# Designing an antibody Fv against an archaeal DNA-binding protein

The target is a DNA-binding protein from unclassified Candidatus Bathyarchaeota.

Target sequence: MVPIANLCRRYLMEKSGRVREEVKWWVEVARKNLERAEASVERGDFEAAVFWSQQTVEFMLKALVLFKGMLPPKTHNLVELYGLVRDLVGDVAEELLSELTPYYSISRYPDIFPGVPVVHRNTALRFLKFSRELFRKACEVMGVEV

Starting Fv, numbered sequentially along each chain: VH: EVQLVESGGGLVKPGGSLKLSCTASGFTFSRSYMSWVRQTPEKRLEWVAFISPDSRTIYYPDTVKGRFTISRDNAENTLYLQMSSLKSEDTAIYYCARRYKLSLDYWGLGTTLTVSS VL: DIQMTQSPSSLSASLGGRVTITCKASQDIIDVLAWYQHKPGKGPRLLIHYADELQPGIPSRFSGSGSGRDYSFSISNLEPEDVATYYCLQSYKGSSFGAGTKLELK

Computed backbone of the complex, before any changes:
Amino acid sequence: MVPIANLCRRYLMEKSGRVREEVKWWVEVARKNLERAEASVERGDFEAAVFWSQQTVEFMLKALVLFKGMLPPKTHNLVELYGLVRDLVGDVAEELLSELTPYYSISRYPDIFPGVPVVHRNTALRFLKFSRELFRKACEVMGVEV
Amino acid sequence: EVQLVESGGGLVKPGGSLKLSCTASGFTFSRSYMSWVRQTPEKRLEWVAFISPDSRTIYYPDTVKGRFTISRDNAENTLYLQMSSLKSEDTAIYYCARRYKLSLDYWGLGTTLTVSS
Amino acid sequence: DIQMTQSPSSLSASLGGRVTITCKASQDIIDVLAWYQHKPGKGPRLLIHYADELQPGIPSRFSGSGSGRDYSFSISNLEPEDVATYYCLQSYKGSSFGAGTKLELK
């Protein structure tokens, strides 16, 4: 006869294993997004670079939410996601998360008309470096190798 | 026009307490990140407190952590710094500053705290 | 904690000249660096943010550059109103100021 405590332990291990595999999936997609951001900077597509930087951060923050045992909310707001996992990642430049958030839906126009913000190289590089550092830190926190 | 006006400075004995205020106008205070920064007699600038618009993110350096409390009243457009267990090294000009794009883009004129026996 | 090392501590230069001030961070701050001018009796004035982006209304004789850990600030065509103390600030992780550079005219 298996004690109730042992049955509860086995159940929690099975749920933990499924959660860990889902966390790895979020991290793998975030890694691909980071690679796309890097490639976008190299080819001078700075709008795409900030889009993929935003997607990298969003996916890593959602992975951290899941790692913490919570259901990731369906949002693109990086400050809201950070608020749920601030105890895990510590001091992150929240204002950079706020500035990066709108780029989840960046629209690019081929012309130079006023009224559509152009993403400059330095802006794209800043967010790329920020997303890379957050990706590395989040992987370290979750114990996931990249 | 952005304005930040600090008040509440004065002379306090070591171990004492004092509360600083900063009244803001000319911008949407309730959506702004805010900081307190002090200038020591040696002319060094030191950050002493940070607060998010909704007060959910608050940071202090170790030199003041546990002794200083930043707060805000968004209805009154006012930022506060409650200081306790004051030490002589807390003697400084205290500035209220607005944060924008990870910079302190507007500062007040400052209010002076002197901690002396 | 990110430490900022600002050099030199003081400068003396002639009207119309050029000066350069440097700040080195203890770790990469991804260009989240600002330069301030401070005169006695006034609040500090933001000149440059994100390492090289000039604030509106600031004359183009002020400039910034750098990346990673190493940053520079320059004033060309020095004018009497440029007599002040200058500070760098990193705001990437917490906030840390350089020790300041006092600029005087010869």

All structures and shifts in binding described here come from computation, not measurement.

## The CDR3 loops and their neighbours

Which is predicted to bind more strongly, the starting design or a candidate with VH R56G/K101F and VL K93P?

Result: The starting design, by a wide predicted margin. Its VL Lys93, in CDR-L3, forms a salt bridge with target Glu133, while VH Arg56 and Lys101 only graze target Arg86 and Glu99, respectively. The candidate cannot be placed reliably on the target. Proline removes the bridging charge and restricts the backbone, a plausible cause, though any of the three changes could contribute.

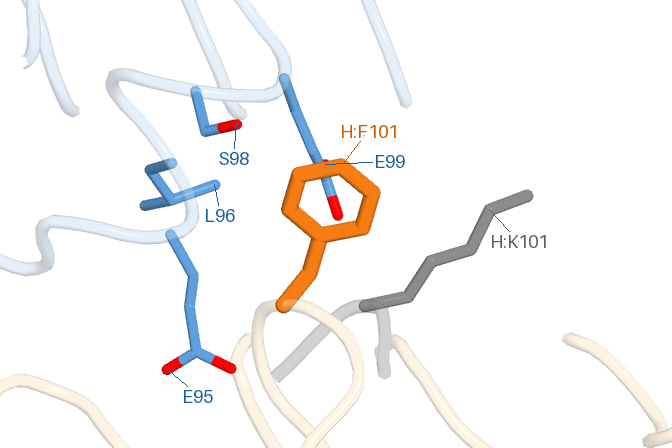
VH K101F is overlaid on the earlier pose, with the old side chain gray, the new one orange, and target Glu95, Leu96, Ser98 and Glu99 blue. Throughout, dashed lines are the polar contacts of just the one model drawn; only those that persist from model to model count as bonds in the text.

Does VH Y33H/K101M/L102F gain or lose affinity compared with the current lead, still the starting design?

Result: It loses a great deal of predicted affinity. In the lead, VH Tyr33 of CDR-H1 hydrogen-bonds to target Glu94 and rests against Glu94 and Glu95, while VH Leu102 of CDR-H3 lies against target Glu95 and Leu96. No convincing complex emerges. Histidine may lack tyrosine's reach, and phenylalanine may crowd the helix, but neither change is tested alone.

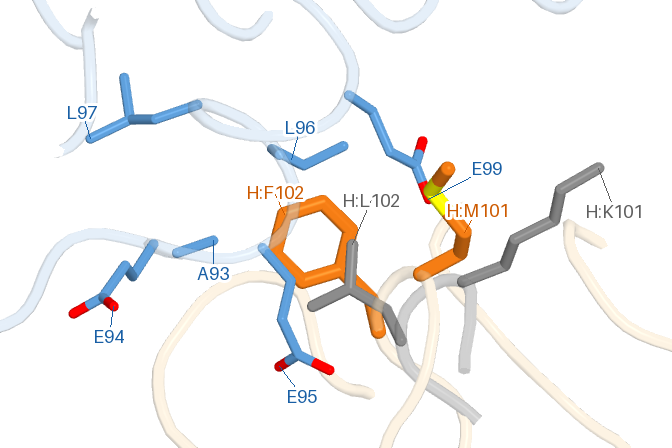
VH L102F and K101M are superimposed on the earlier pose near target Glu95, Leu96 and Glu99.

Does VL S91G bind the target less well than the current lead?

Result: Yes, it is predicted to bind far less well. VL Ser91, in CDR-L3, has no consistent contact with the target, so contacts do not explain why the candidate lacks a dependable pose. Glycine might loosen the loop that presents VL Tyr92 and Lys93.

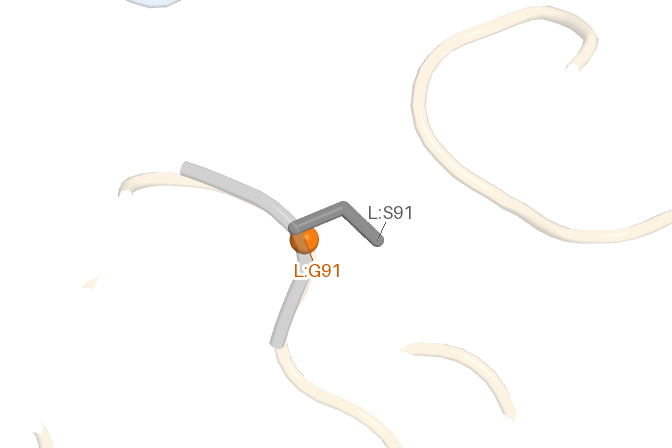
VL S91G is shown with no target residue close enough to draw.

How does a candidate with VH K101A and VL D31E/Y50D rank against the current lead?

Result: The lead is expected to bind much more strongly. Its VL Tyr50, in CDR-L2, hydrogen-bonds to target Glu99 and leans on target Arg126, which VL Asp31 just brushes. The candidate's placement is uncertain. Aspartate at VL position 50 removes the ring and could repel target Glu99, although its effect cannot be separated from the other changes.

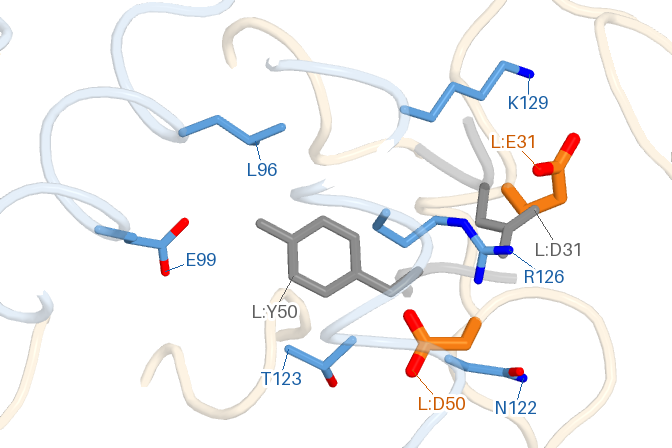
VL Y50D and D31E appear with target residues including Glu99, Asn122 and Arg126.

Is affinity gained or lost when VH Y33L and VL D31E/G94Y are made in the current lead?

Result: Computed affinity falls sharply. Leucine cannot reproduce the hydrogen bond from VH Tyr33 to target Glu94. VL Gly94 has no regular target partner, but tyrosine there adds considerable bulk to CDR-L3. With three changes and no trustworthy model of the complex, these remain possible causes only.

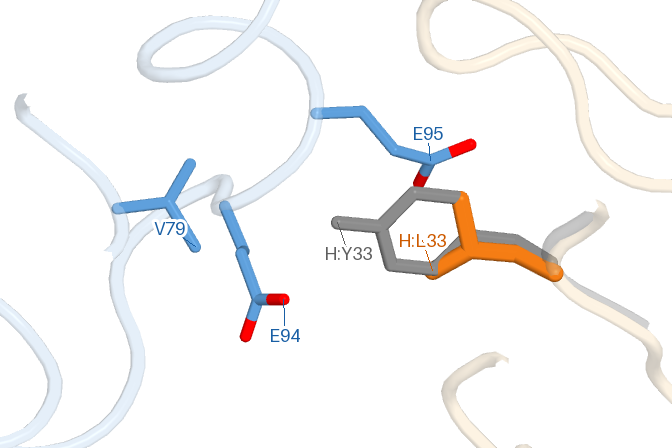
VH Y33L is laid over the earlier pose beside target Val79, Glu94 and Glu95.

## Along the target's charged helices

Does a candidate with VH T57V and VL D28L/I30T bind less well than the current lead?

Result: Yes, its modelled binding is much weaker. VH Thr57, in CDR-H2, hydrogen-bonds to target Arg86 and Glu94. In CDR-L1, VL Ile30 nestles against target Arg126, Lys129 and Phe130, and VL Asp28 skims that lysine. The candidate finds no clear binding position. It gives up a hydroxyl at a polar contact and adds one at a packing contact, and either could be costly.

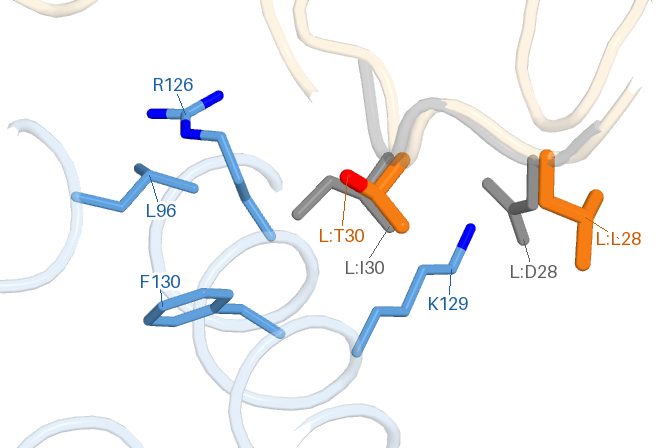
VL I30T and D28L are set on the earlier pose near target Arg126, Lys129 and Phe130.

Which binds the target more strongly, VH R99N or the current lead?

Result: The lead is predicted to be far stronger. VH Arg99, in CDR-H3, lies against target Glu95 and forms a salt bridge with it. With asparagine, no reliable pose is found. This single change suggests that a short, neutral side chain cannot replace arginine's reach and charge.

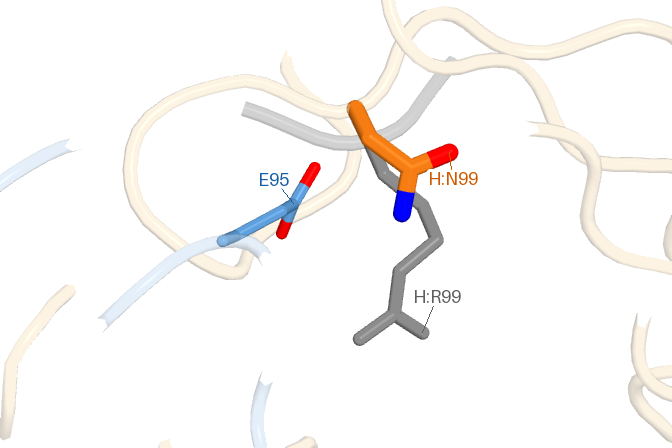
VH R99N is shown with target Glu95.

Does VL G94D gain or lose affinity relative to the current lead?

Result: It suffers a large predicted loss. VL Gly94 makes no lasting target contact and the candidate's pose is unresolved, so contacts offer no explanation. CDR-L3 may need a backbone shape that favors glycine, which would also fit the earlier candidate carrying tyrosine here. Repulsion from nearby target Asp91 could add to the cost.

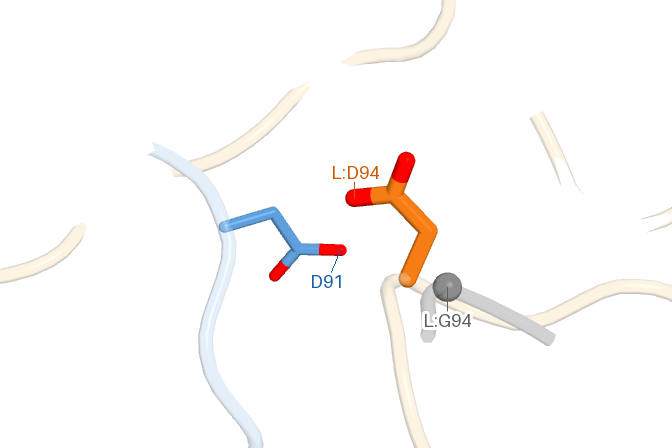
VL G94D is shown with target Asp91.

Is binding weaker than the current lead's with VH S52R/R99K and VL I30W?

Result: Yes, it is expected to be far weaker. In the lead, VH Ser52 of CDR-H2 only just reaches target Glu94. Arginine there, or tryptophan where VL Ile30 meets target Phe130, may be too large. Lysine keeps the charge of VH Arg99 but lacks its broad guanidinium group for pairing with target Glu95. No credible complex is available to distinguish these possibilities.

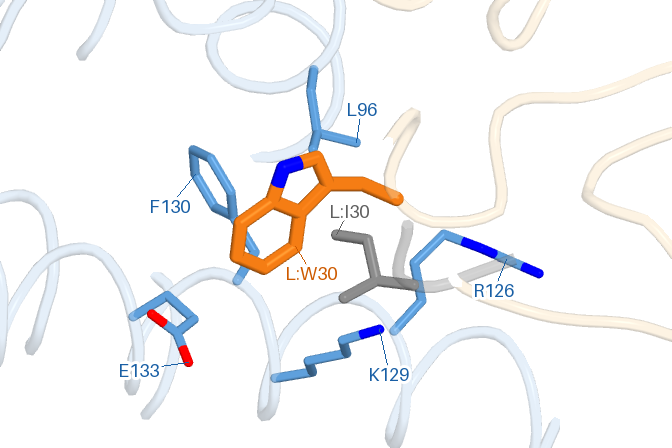
VL I30W appears among target Leu96, Arg126, Lys129, Phe130 and Glu133.

## The VH side of the interface

Which ranks higher for binding, the current lead or a candidate with VH I58K/Y59V and VL I29V?

Result: The candidate is predicted to bind more strongly and becomes the current lead. In CDR-H2, VH Tyr59 hydrogen-bonds to target Tyr82, whereas its valine replacement sits against target Asp91 in a loop. VH Lys58 gains a glancing contact with target Arg86 that isoleucine lacks, and VL position 29 has no steady partner before or after. VH Thr57 loses its packing against target Glu94. The compact valine may fit this edge better, but the gain belongs to all three changes together.

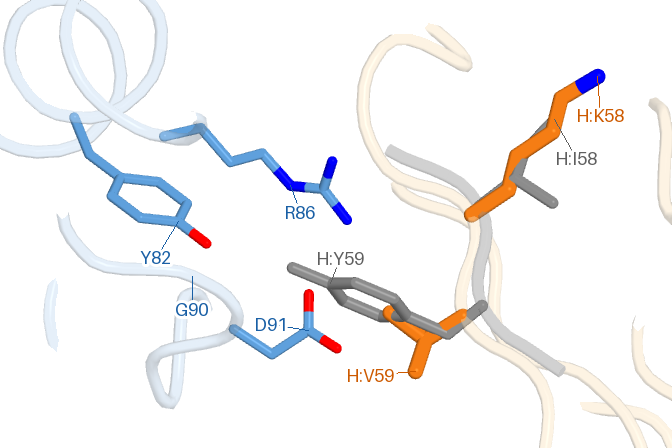
VH Y59V and I58K are shown with target Tyr82, Arg86, Gly90 and Asp91.

Does adding VH Y33M to this new lead raise or lower affinity?

Result: It lowers predicted affinity greatly. Methionine offers neither the hydroxyl nor the flat ring of VH Tyr33, which engages target Glu94 and Glu95, and the candidate has no well-defined pose. Because the change is made alone, it points to a need for tyrosine's combination of hydrogen bonding and packing, consistent with the histidine and leucine candidates.

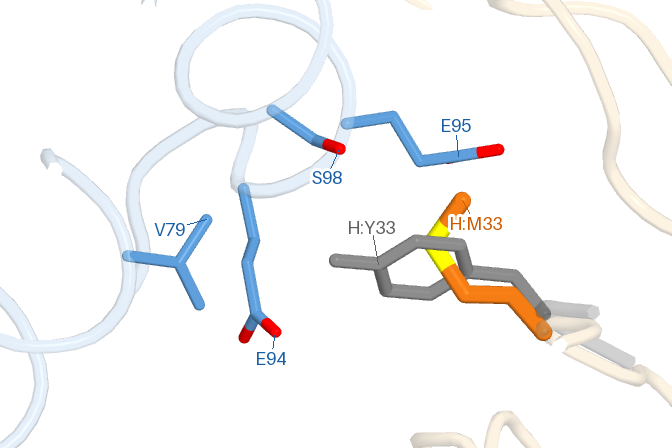
VH Y33M is overlaid on the earlier pose with target Val79, Glu94, Glu95 and Ser98.

Does VH R99N, now made alongside the altered CDR-H2, bind less well than the current lead?

Result: Yes, computed binding is again far poorer. VH Arg99 still pairs with target Glu95 in the lead, and the asparagine candidate again cannot be positioned with confidence. The changes carried forward do not appear to make this salt bridge dispensable.

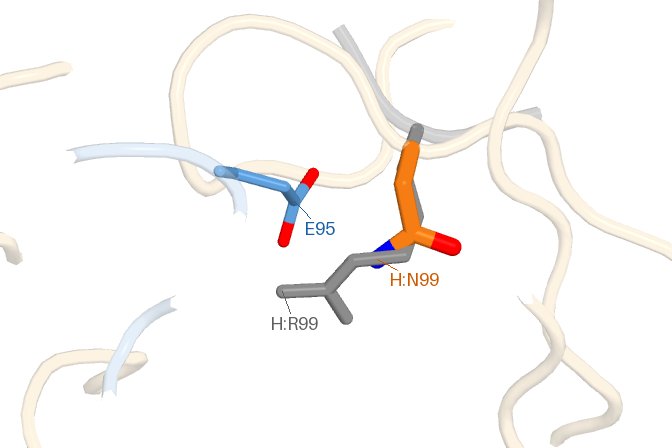
VH R99N is superimposed on the earlier pose beside target Glu95.

Between VH L102S and the current lead, which holds the target more strongly?

Result: The candidate does in the prediction, and it takes over as the current lead. VH Leu102 presses against target Glu95 and Leu96, while serine only grazes them. Meanwhile, VH Thr57 recovers its packing against target Glu94. A small polar residue may let neighbouring loops settle against this acidic helix, so less contact at one position can accompany a better overall fit.

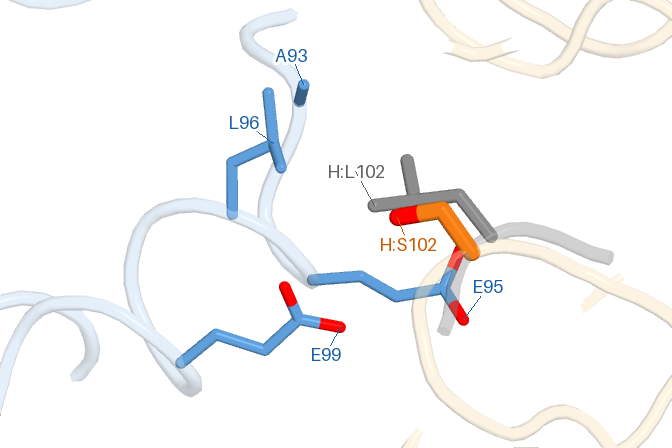
VH L102S appears with target Ala93, Glu95, Leu96 and Glu99.

## Aromatic contacts and the CDR-H3 rim

Does a candidate with VH Y33K/F50Y and VL Y92S gain or lose affinity against the current lead?

Result: Its expected affinity drops steeply. In the lead, VH Tyr33 hydrogen-bonds to target Glu94 and lies along Glu94, Glu95 and Ser98. VH Phe50 meets target Glu95, and VL Tyr92 covers target Ala93 and Leu96. The candidate yields no dependable complex. Removing two rings probably strips away useful packing, while the effect of the added hydroxyl at VH position 50 is unknown.

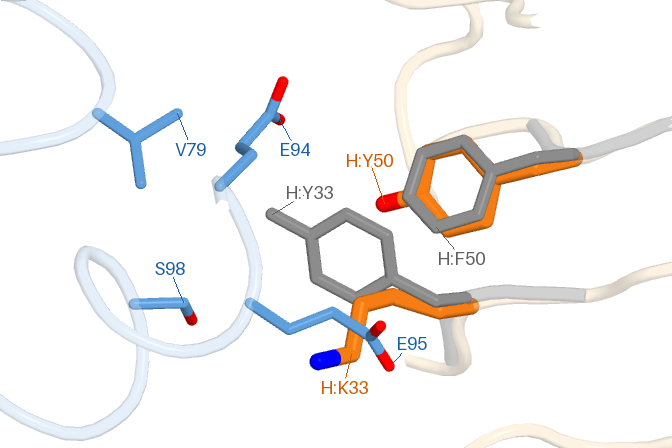
VH Y33K and F50Y are laid over the earlier pose near target Glu94, Glu95 and Ser98.

Does combining VH K101L/S102R with VL D52E give weaker binding than the current lead?

Result: Yes, much weaker binding is predicted. VH Lys101 and Ser102 touch the target only lightly, while VL Asp52, in CDR-L2, hydrogen-bonds to target Asn122. The candidate's binding position is unclear. Arginine may crowd a spot suited to serine, and the longer glutamate may misalign the hydrogen bond. Every candidate that replaces VH Lys101 fares poorly, but always with other changes present.

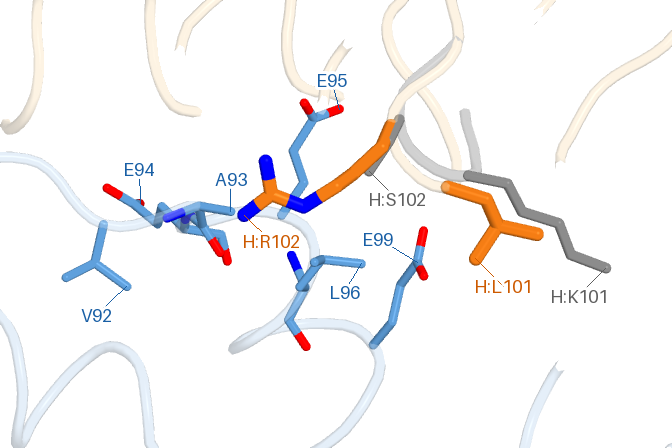
VH S102R and K101L are set on the earlier pose near target Glu95, Leu96 and Glu99.

Which is the stronger binder, the current lead or a candidate with VH Y100H/L104F and VL D31G?

Result: The candidate is modelled as stronger, and all three changes are kept. In CDR-H3, VH His100 lightly touches target Glu95, whereas tyrosine has no consistent contact. Neither leucine nor phenylalanine at VH position 104 steadily meets the target. VL Gly31 gives up aspartate's slight contact with target Arg126, and VL Glu53 loses its salt bridge to that arginine. These contacts do not explain the gain, which might come from altered loop shape.

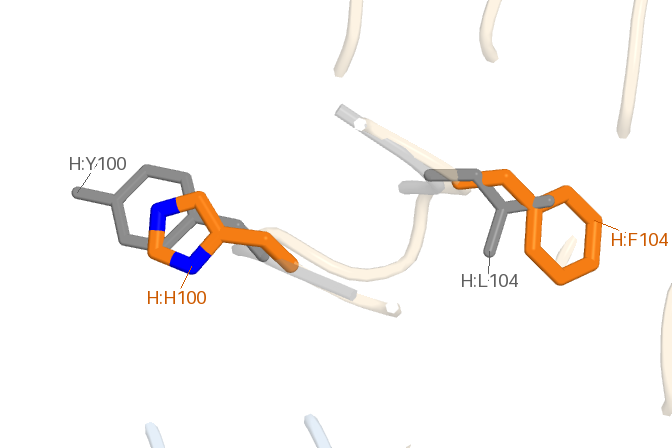
VH Y100H and L104F are shown with no target residue near enough to include.

## The whole interface

The best design overall carries VH I58K/Y59V/Y100H/L102S/L104F and VL I29V/D31G. It is predicted to bind far better than the starting design, and its interface is modelled with confidence.

Final sequence: VH: EVQLVESGGGLVKPGGSLKLSCTASGFTFSRSYMSWVRQTPEKRLEWVAFISPDSRTKVYPDTVKGRFTISRDNAENTLYLQMSSLKSEDTAIYYCARRHKSSFDYWGLGTTLTVSS VL: DIQMTQSPSSLSASLGGRVTITCKASQDVIGVLAWYQHKPGKGPRLLIHYADELQPGIPSRFSGSGSGRDYSFSISNLEPEDVATYYCLQSYKGSSFGAGTKLELK

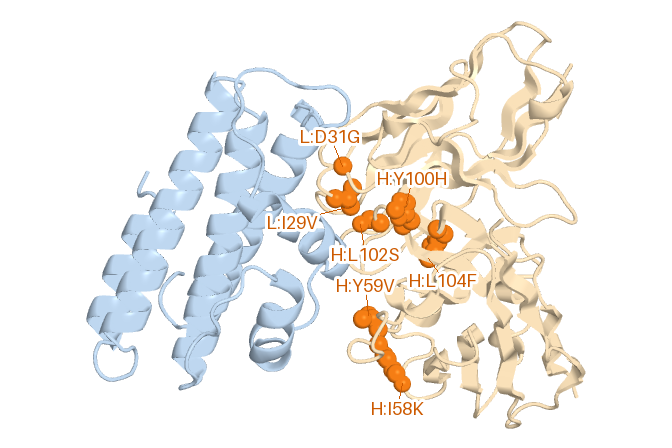
The final complex shows the target in pale blue and the binder in pale orange, with side chains that differ from the start as orange spheres.

At target Glu94 and Glu95, the predictions favor a hydrogen-bonding aromatic ring and a long positive side chain, supplied by VH Tyr33 and Arg99. Single changes support both. VH Phe50 adds packing and VH Thr57 a hydrogen bond. Nearby, small residues are favored: serine at VH position 102 and, less certainly, valine at VH position 59.

On the VL side, the evidence comes from modelled contacts and combined changes. The favored design places nonpolar VL Ile30 against target Arg126, Lys129 and Phe130, with VL Val32 also against that arginine. VL Tyr50 and Tyr92 both cover target Leu96 and hydrogen-bond to target Glu99 and Glu133, respectively. Salt bridges join VL Asp28 to target Lys129 and VL Lys93 to target Glu133, while VL Asp52 hydrogen-bonds to target Asn122.

The predictions argue against replacing VH Tyr33 or Arg99 and, more tentatively, against removing those VL tyrosines or adding bulk at VH position 102. They also favor keeping VL Ser91 and Gly94, which may shape CDR-L3 without steadily touching the target.